Designing a minibinder against a TIGR02391 family protein

The target was a TIGR02391 family protein from Thermoanaerobacterium.

Target sequence: MKDGLYDMAVKIGKYFVKNRMTNVLDTVINFCESAKEVSNHEKEAKMKFFNMLYLANKNPFMLAGGNSYKIAFKKFVEGYLSIVFRFKNAECHNREFASLTPDEMLYVLGLANRYIKCNLT

Starting binder sequence: MFKLIEEFLREVEAAERAATDPSERDFLRRLAALGRRLDEIGTEEADEIAFHLKRILKMVKDFSPEERAEMLEEIERAVREAE

This is the structural model for those sequences.
Amino acid sequence: MKDGLYDMAVKIGKYFVKNRMTNVLDTVINFCESAKEVSNHEKEAKMKFFNMLYLANKNPFMLAGGNSYKIAFKKFVEGYLSIVFRFKNAECHNREFASLTPDEMLYVLGLANRYIKCNLT
Amino acid sequence: MFKLIEEFLREVEAAERAATDPSERDFLRRLAALGRRLDEIGTEEADEIAFHLKRILKMVKDFSPEERAEMLEEIERAVREAE
Repeated sequence: MKDGLYDMAVKIGKYFVKNRMTNVLDTVINFCESAKEVSNHEKEAKMKFFNMLYLANKNPFMLAGGNSYKIAFKKFVEGYLSIVFRFKNAECHNREFASLTPDEMLYVLGLANRYIKCNLT
Repeated sequence: MFKLIEEFLREVEAAERAATDPSERDFLRRLAALGRRLDEIGTEEADEIAFHLKRILKMVKDFSPEERAEMLEEIERAVREAE
């Protein structure tokens, strides 16, 4: 239901605003889009997306951003999404977000991205 | 076939041939070598690393020599862990 997705997007947006985080959601969205593009089905896309987040968080020079960008990415990936590595793959331990399809994730992240731009300027 | 590895190799080799700055060309040469190692590994993990290499390639002119060196060390470590 779109209302639940909107509420989640606002929750993410508030997380960024309250923590005064640099907006890294364009990068996160790009990861999810790319994972979708190269995957054959939703489960594979989600696994690739979480692995992409984990790799960039573990290897922050791969983000190619400044220190505030790297710090914000780490806070979002570890703090909000709770990405952890288990048995060869990254997992998202934010149960509500992890239950979404890749399309729902993109909707939520896109809306959160717009929320942040409207509220941090 | 792993699409992101293939795309990266095509793009980095073209960029290496086009580069005029010796320092930039050396960085691209090292990235290309890492891409060829990923192709030899040939796994989904290697393809995911190649995704990040493609992003780096688009921003190569934004990096200092020191940032390039640190970046290569991180990538080398990630490739070794994927082997």

All structures and outcomes described here were predicted by a structural model, and none was verified by experiment.

1. The candidate E7->R + E74->K was expected to be a much stronger binder than the starting design. In the binder's first helix, E7 had no lasting partner, whereas R7 formed a salt bridge with target E37. In the fourth helix, K74 still lay against target F61, but gave up the glutamate's hydrogen bond to that residue's backbone and its contact with target N59. Binder I56 and I75 now reached F61 while E70 left it, and binder E48 paired with target K48. Better charge matching and rearranged packing may both have helped, but neither edit was tested alone. This candidate became the parent sequence.

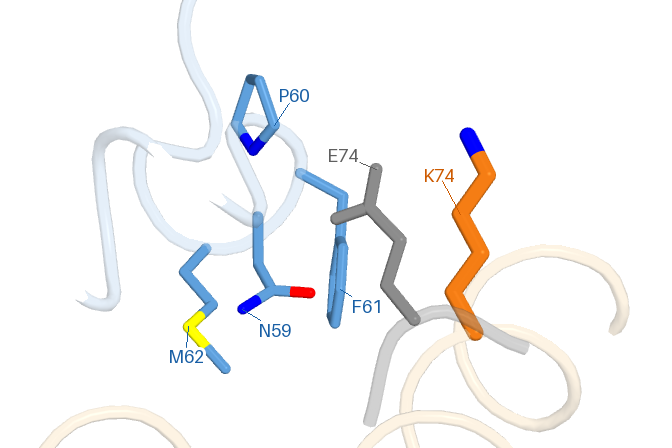
The edit E74->K, with the old side chain in gray, the new one in orange, and target N59, P60, F61 and M62 in blue. Only one of the repeated predictions is pictured each time, with dashes for its possible hydrogen bonds; the text counts only contacts that most of the models share.

2. With L4->W + H52->F, binding was expected to be about as strong as before, so the parent sequence stayed. Binder L4 had touched only target V38, while tryptophan also reached S34, A35, K48 and M52. In the third helix, F52 kept the histidine's packing against target F31, M52, L55, A56 and M62, but could not make its hydrogen bond to the M52 backbone. Binder R55 gained a hydrogen bond to target N30, and binder E48 lost its salt bridge. Gains and losses may have cancelled.

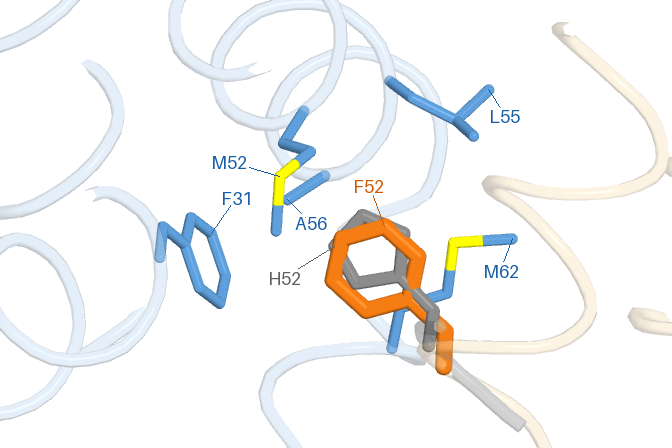
H52->F among target F31, M52, L55, A56 and M62.

3. The single edit F51->L was expected to give a much weaker binder. In the parent sequence, F51 on the third helix rested against target F31, S34 and M52. With leucine there, the binder could not be placed reliably on the target. Leucine is also hydrophobic, so the site probably needed the size and flat face of the aromatic ring.

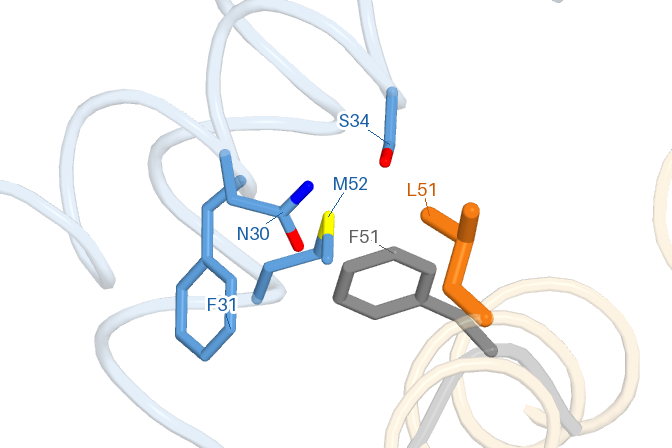
F51->L beside target N30, F31, S34 and M52.

4. H52->Q + K74->V was also expected to be a much weaker binder. Binder H52 had occupied the largely hydrophobic patch around target F31 and M62, and K74 had leaned on target F61. No dependable complex emerged for this candidate. Glutamine lacks a ring and valine lacks lysine's reach, so either edit could have removed useful packing.

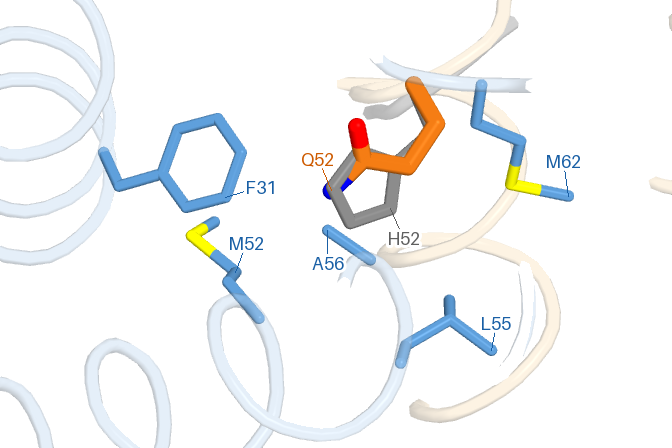
H52->Q with target F31, M52, L55, A56 and M62.

5. For I56->E + K74->L, the expectation was a far weaker binder. Both original residues had touched target F61, and after the edits the binding arrangement was uncertain. A carboxylate against a nonpolar ring was a plausible cause, since burying charge is costly, although the leucine may have contributed.

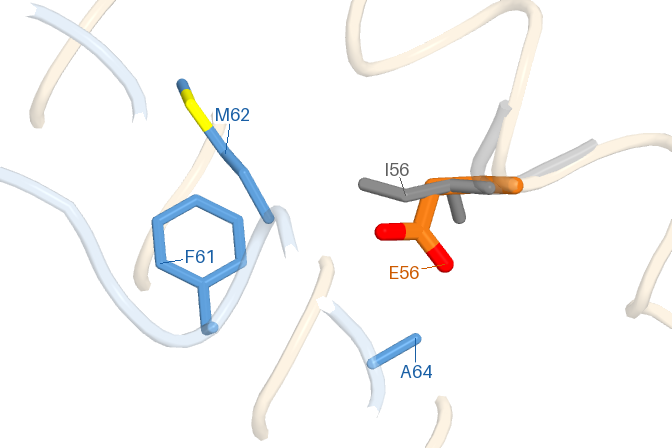
I56->E, laid onto the pose of the parent sequence, with target F61, M62 and A64.

6. The candidate K3->W + E81->D was expected to be a weaker binder. Binder K3 had rested on target V38, which the bulkier tryptophan only grazed. Near the other end of the chain, shortening E81 to aspartate removed a faint contact with target K58. Binder H52 also lost touch with target L55. Both edited sites thus loosened, and neither could be singled out.

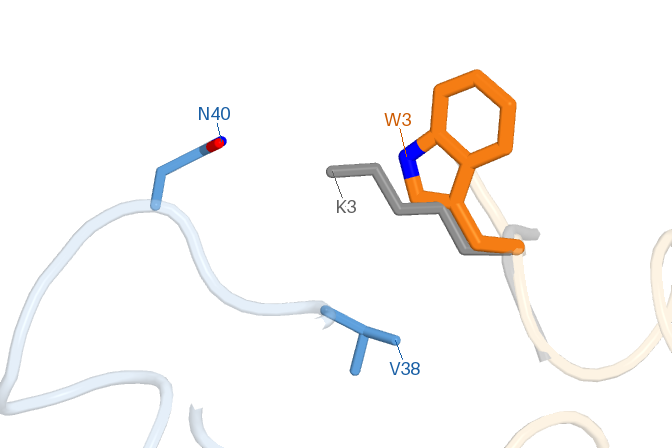
K3->W near target V38 and N40.

7. F51->Y was expected to weaken binding. Tyrosine met the same target residues as phenylalanine, F31, S34 and M52, but neighboring binder H52 lost its contact with target L55. Keeping the ring did less harm than replacing it with leucine, yet the added hydroxyl seemed to suit this mostly nonpolar site poorly.

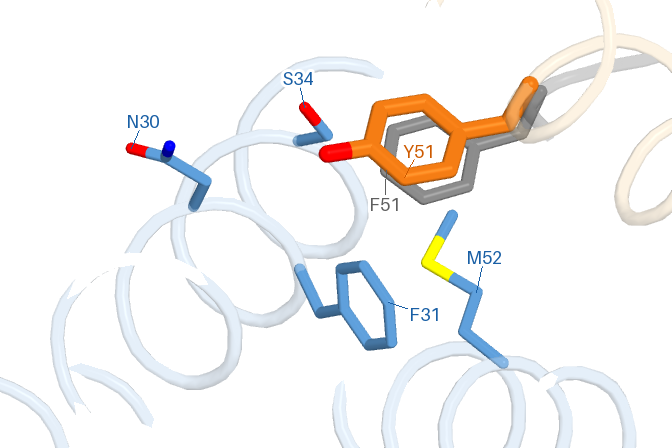
F51->Y beside target N30, F31, S34 and M52.

8. Combining D47->Q + F51->L + M59->L gave a candidate expected to be a much weaker binder. In the parent sequence, D47 formed a salt bridge with target K48, M59 touched target A64, and F51 lay against target F31, S34 and M52. The candidate had no trustworthy docked position. F51->L had done the same alone, so little could be learned about the other edits.

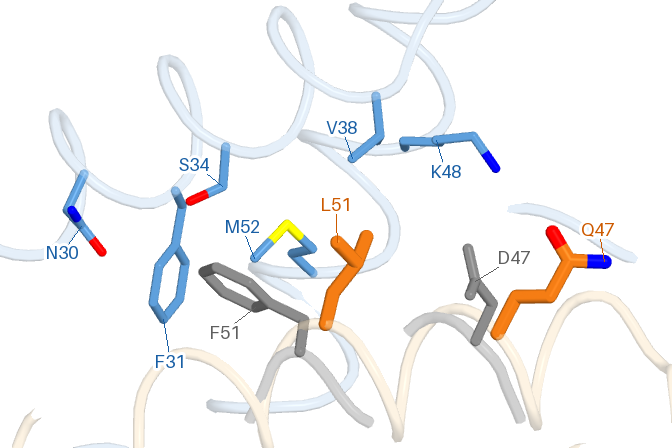
F51->L and D47->Q with target N30, F31, S34, V38, K48 and M52.

9. L4->W + I75->W was expected to be a weaker binder. Both tryptophans extended the old contacts: binder W4 touched target S34 as well as V38, and W75 touched target M62 as well as F61. However, binder D47 and E48 lost their salt bridges to target K48, and binder I56 came away from F61. The added bulk may have displaced interactions worth more than those it made.

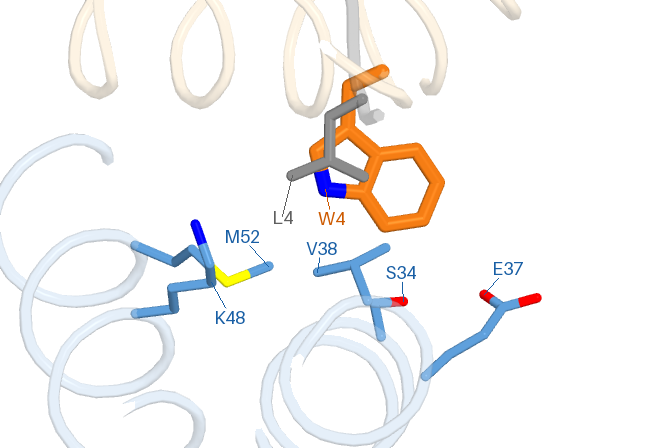
L4->W near target S34, E37, V38, K48 and M52.

10. On its own, L4->W was expected to give a weaker binder. Tryptophan kept the leucine's contact with target V38 and added S34, A35 and M52, so the contacts did not explain the decline. The result did suggest that H52->F in candidate 2 had been tolerated, and might even have offset a cost from the tryptophan.

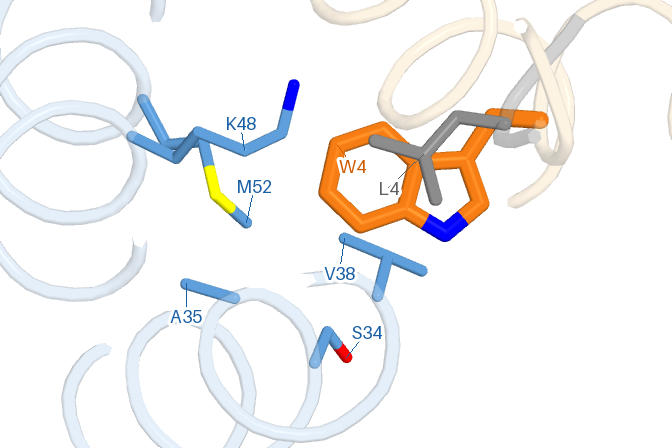
L4->W with target S34, A35, V38, K48 and M52.

11. With K3->R, a weaker binder was expected. Arginine preserved the positive charge but only brushed target E37 and V38, whereas lysine had packed against V38. Tryptophan at this position had loosened the same contact, which suggested that lysine's slender, flexible chain fitted there better than either larger residue.

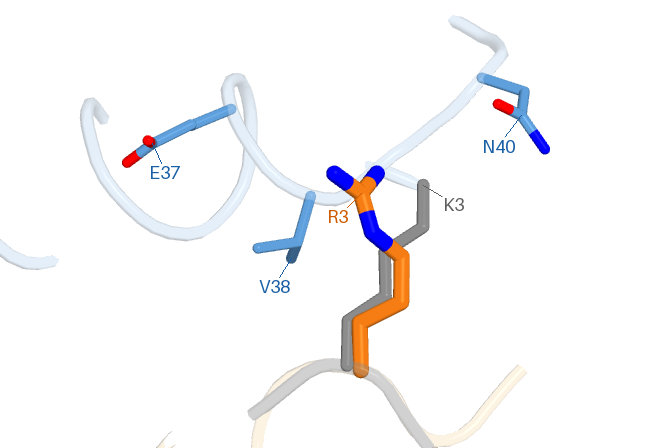
K3->R near target E37, V38 and N40.

12. The candidate D47->Q + H52->Y + I56->V was expected to be a far weaker binder. The edits removed the charge that paired with target K48, enlarged the ring in the patch around target F31 and M62, and shortened a side chain touching target F61. No reliable complex was obtained, so the new contacts were unknown and the loss could not be assigned to any one edit.

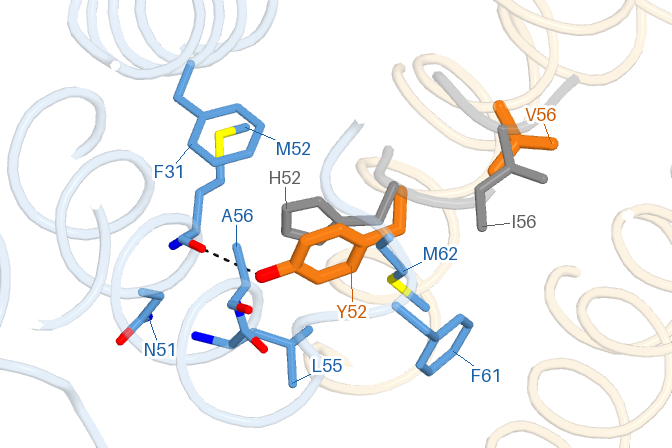
H52->Y and I56->V with target F31, N51, M52, L55, A56, F61 and M62.

13. A78->V was expected to make a stronger binder. On the fourth helix, alanine had scarcely reached target N59 and M62, while valine settled against F61 and M62. Its extra methyl groups probably filled space beside these hydrophobic loop residues, enough to outweigh the loss of the salt bridge between binder E48 and target K48. The edit was carried into the parent sequence.

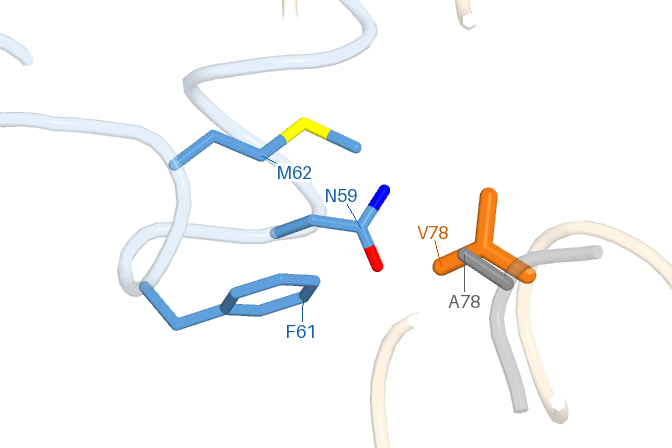
A78->V beside target N59, F61 and M62.

14. After R7->Y, expected binding was essentially unchanged. The binder traded its salt bridge with target E37 for ring packing against target V38. That salt bridge therefore appeared replaceable, with a nonpolar contact serving about equally well. The parent sequence kept R7.

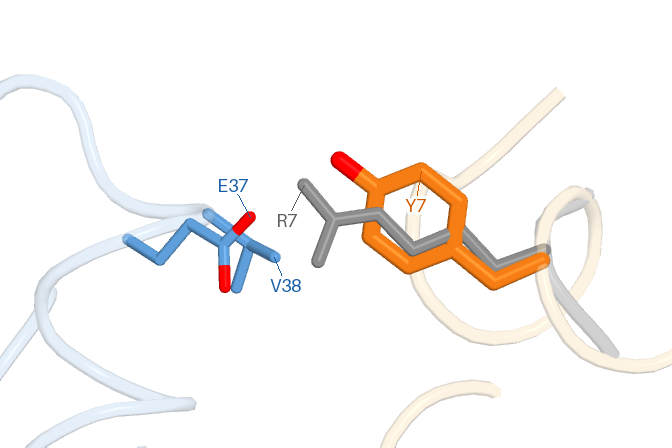
R7->Y near target E37 and V38.

15. H52->V was expected to produce a much weaker binder. Valine still touched target F31, A56 and M62, but lost the contact with L55 and the hydrogen bond to the M52 backbone. Binder V78 also left target M62. New contacts from binder I49, L53 and R55, to target L55, M62 and T27 respectively, did not compensate. Since phenylalanine had seemed acceptable without the hydrogen bond, the missing ring was the likelier cause.

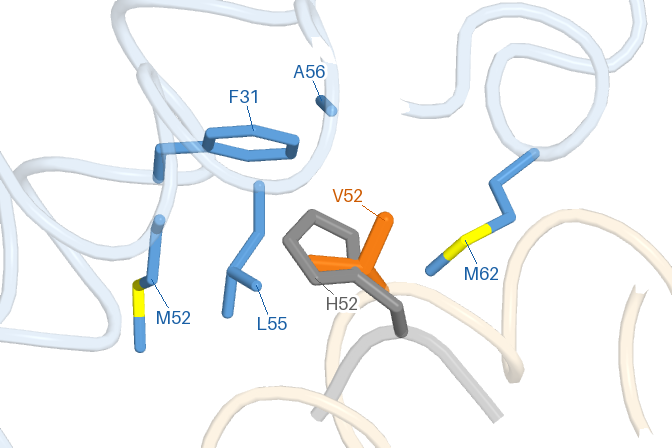
H52->V among target F31, M52, L55, A56 and M62.

16. The candidate M59->F was expected to be neither a stronger nor a weaker binder. Phenylalanine lay against target A64 just as methionine had, and binder H52 regained packing against target M52. A small alanine presumably offered the ring little extra surface to cover. The edit was not kept.

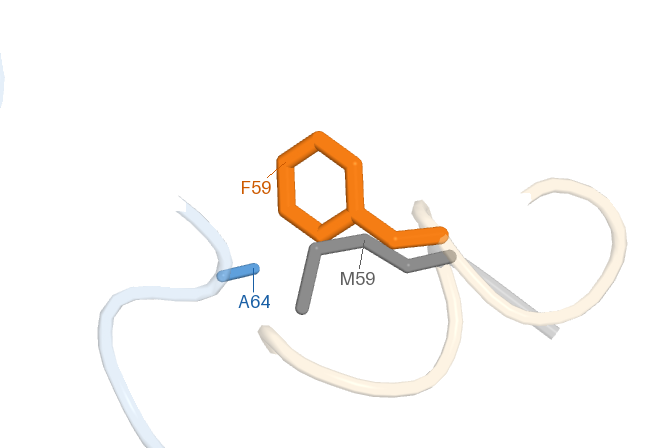
M59->F beside target A64.

17. With L28->V + M59->R + M71->L, the candidate was expected to be a stronger binder. Binder position 28, in the second helix, had no persistent target contact before or after. R59 kept the contact with target A64, and L71 kept the one with target F61. These unchanged partners did not explain the gain, and no edit could be credited separately. All three entered the parent sequence.

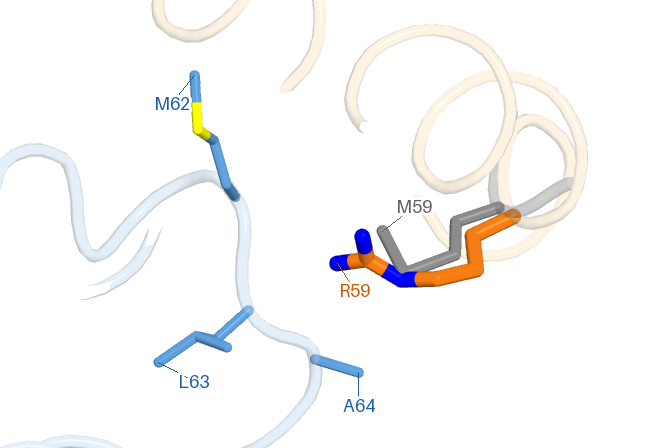
M59->R near target M62, L63 and A64.

Candidate 17 was the best design overall. It carried E7->R + L28->V + M59->R + M71->L + E74->K + A78->V, had a confidently predicted interface, and was expected to be a much stronger binder than the starting design.

Final binder sequence: MFKLIERFLREVEAAERAATDPSERDFVRRLAALGRRLDEIGTEEADEIAFHLKRILKRVKDFSPEERAELLEKIERVVREAE

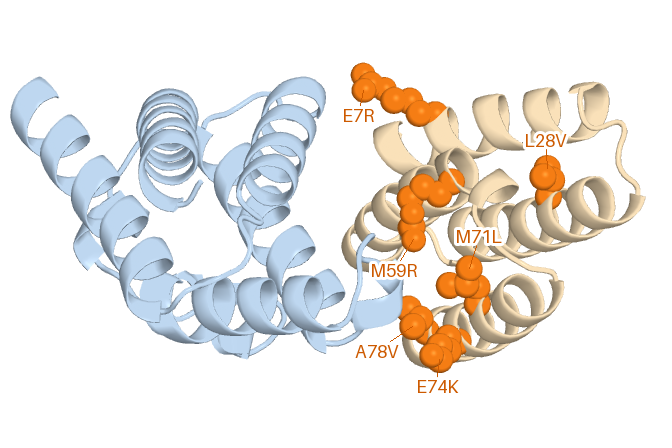
The whole final complex, with the target in pale blue, the binder in pale orange, and side chains that differ from the start as orange spheres.

Against this target, the predictions favored a pair of rings on the binder's third helix. Position 51 did best with phenylalanine against target F31, S34 and M52. Position 52 suited histidine, and apparently phenylalanine, against target F31, L55, A56 and M62. Next to this core, binder I56, L71, K74, I75 and V78 surrounded target F61 with aliphatic surface, and the modest step from alanine to valine at position 78 was the only improvement traced to a single edit.

Around these contacts, the favored design matched the target's charges, with binder R7 opposite target E37 and binder E44 and D47 opposite target K48. Binder E48 hydrogen-bonded to target N51, while binder K3 and L4 covered target V38. Positions 7 and 59 were more forgiving, the first accepting arginine or tyrosine and the second methionine, phenylalanine or arginine.

The predictions argued against leucine or tyrosine at binder position 51, valine at 52, arginine at 3 and tryptophan alone at 4. Glutamine or tyrosine at 52, glutamate at 56 and tryptophan at 3 or 75 were also suspect, though seen only alongside other edits. Overall, they favored preserving the central rings and adding modest hydrophobic bulk beside target F61 and M62 over introducing large side chains simply to touch more of the target.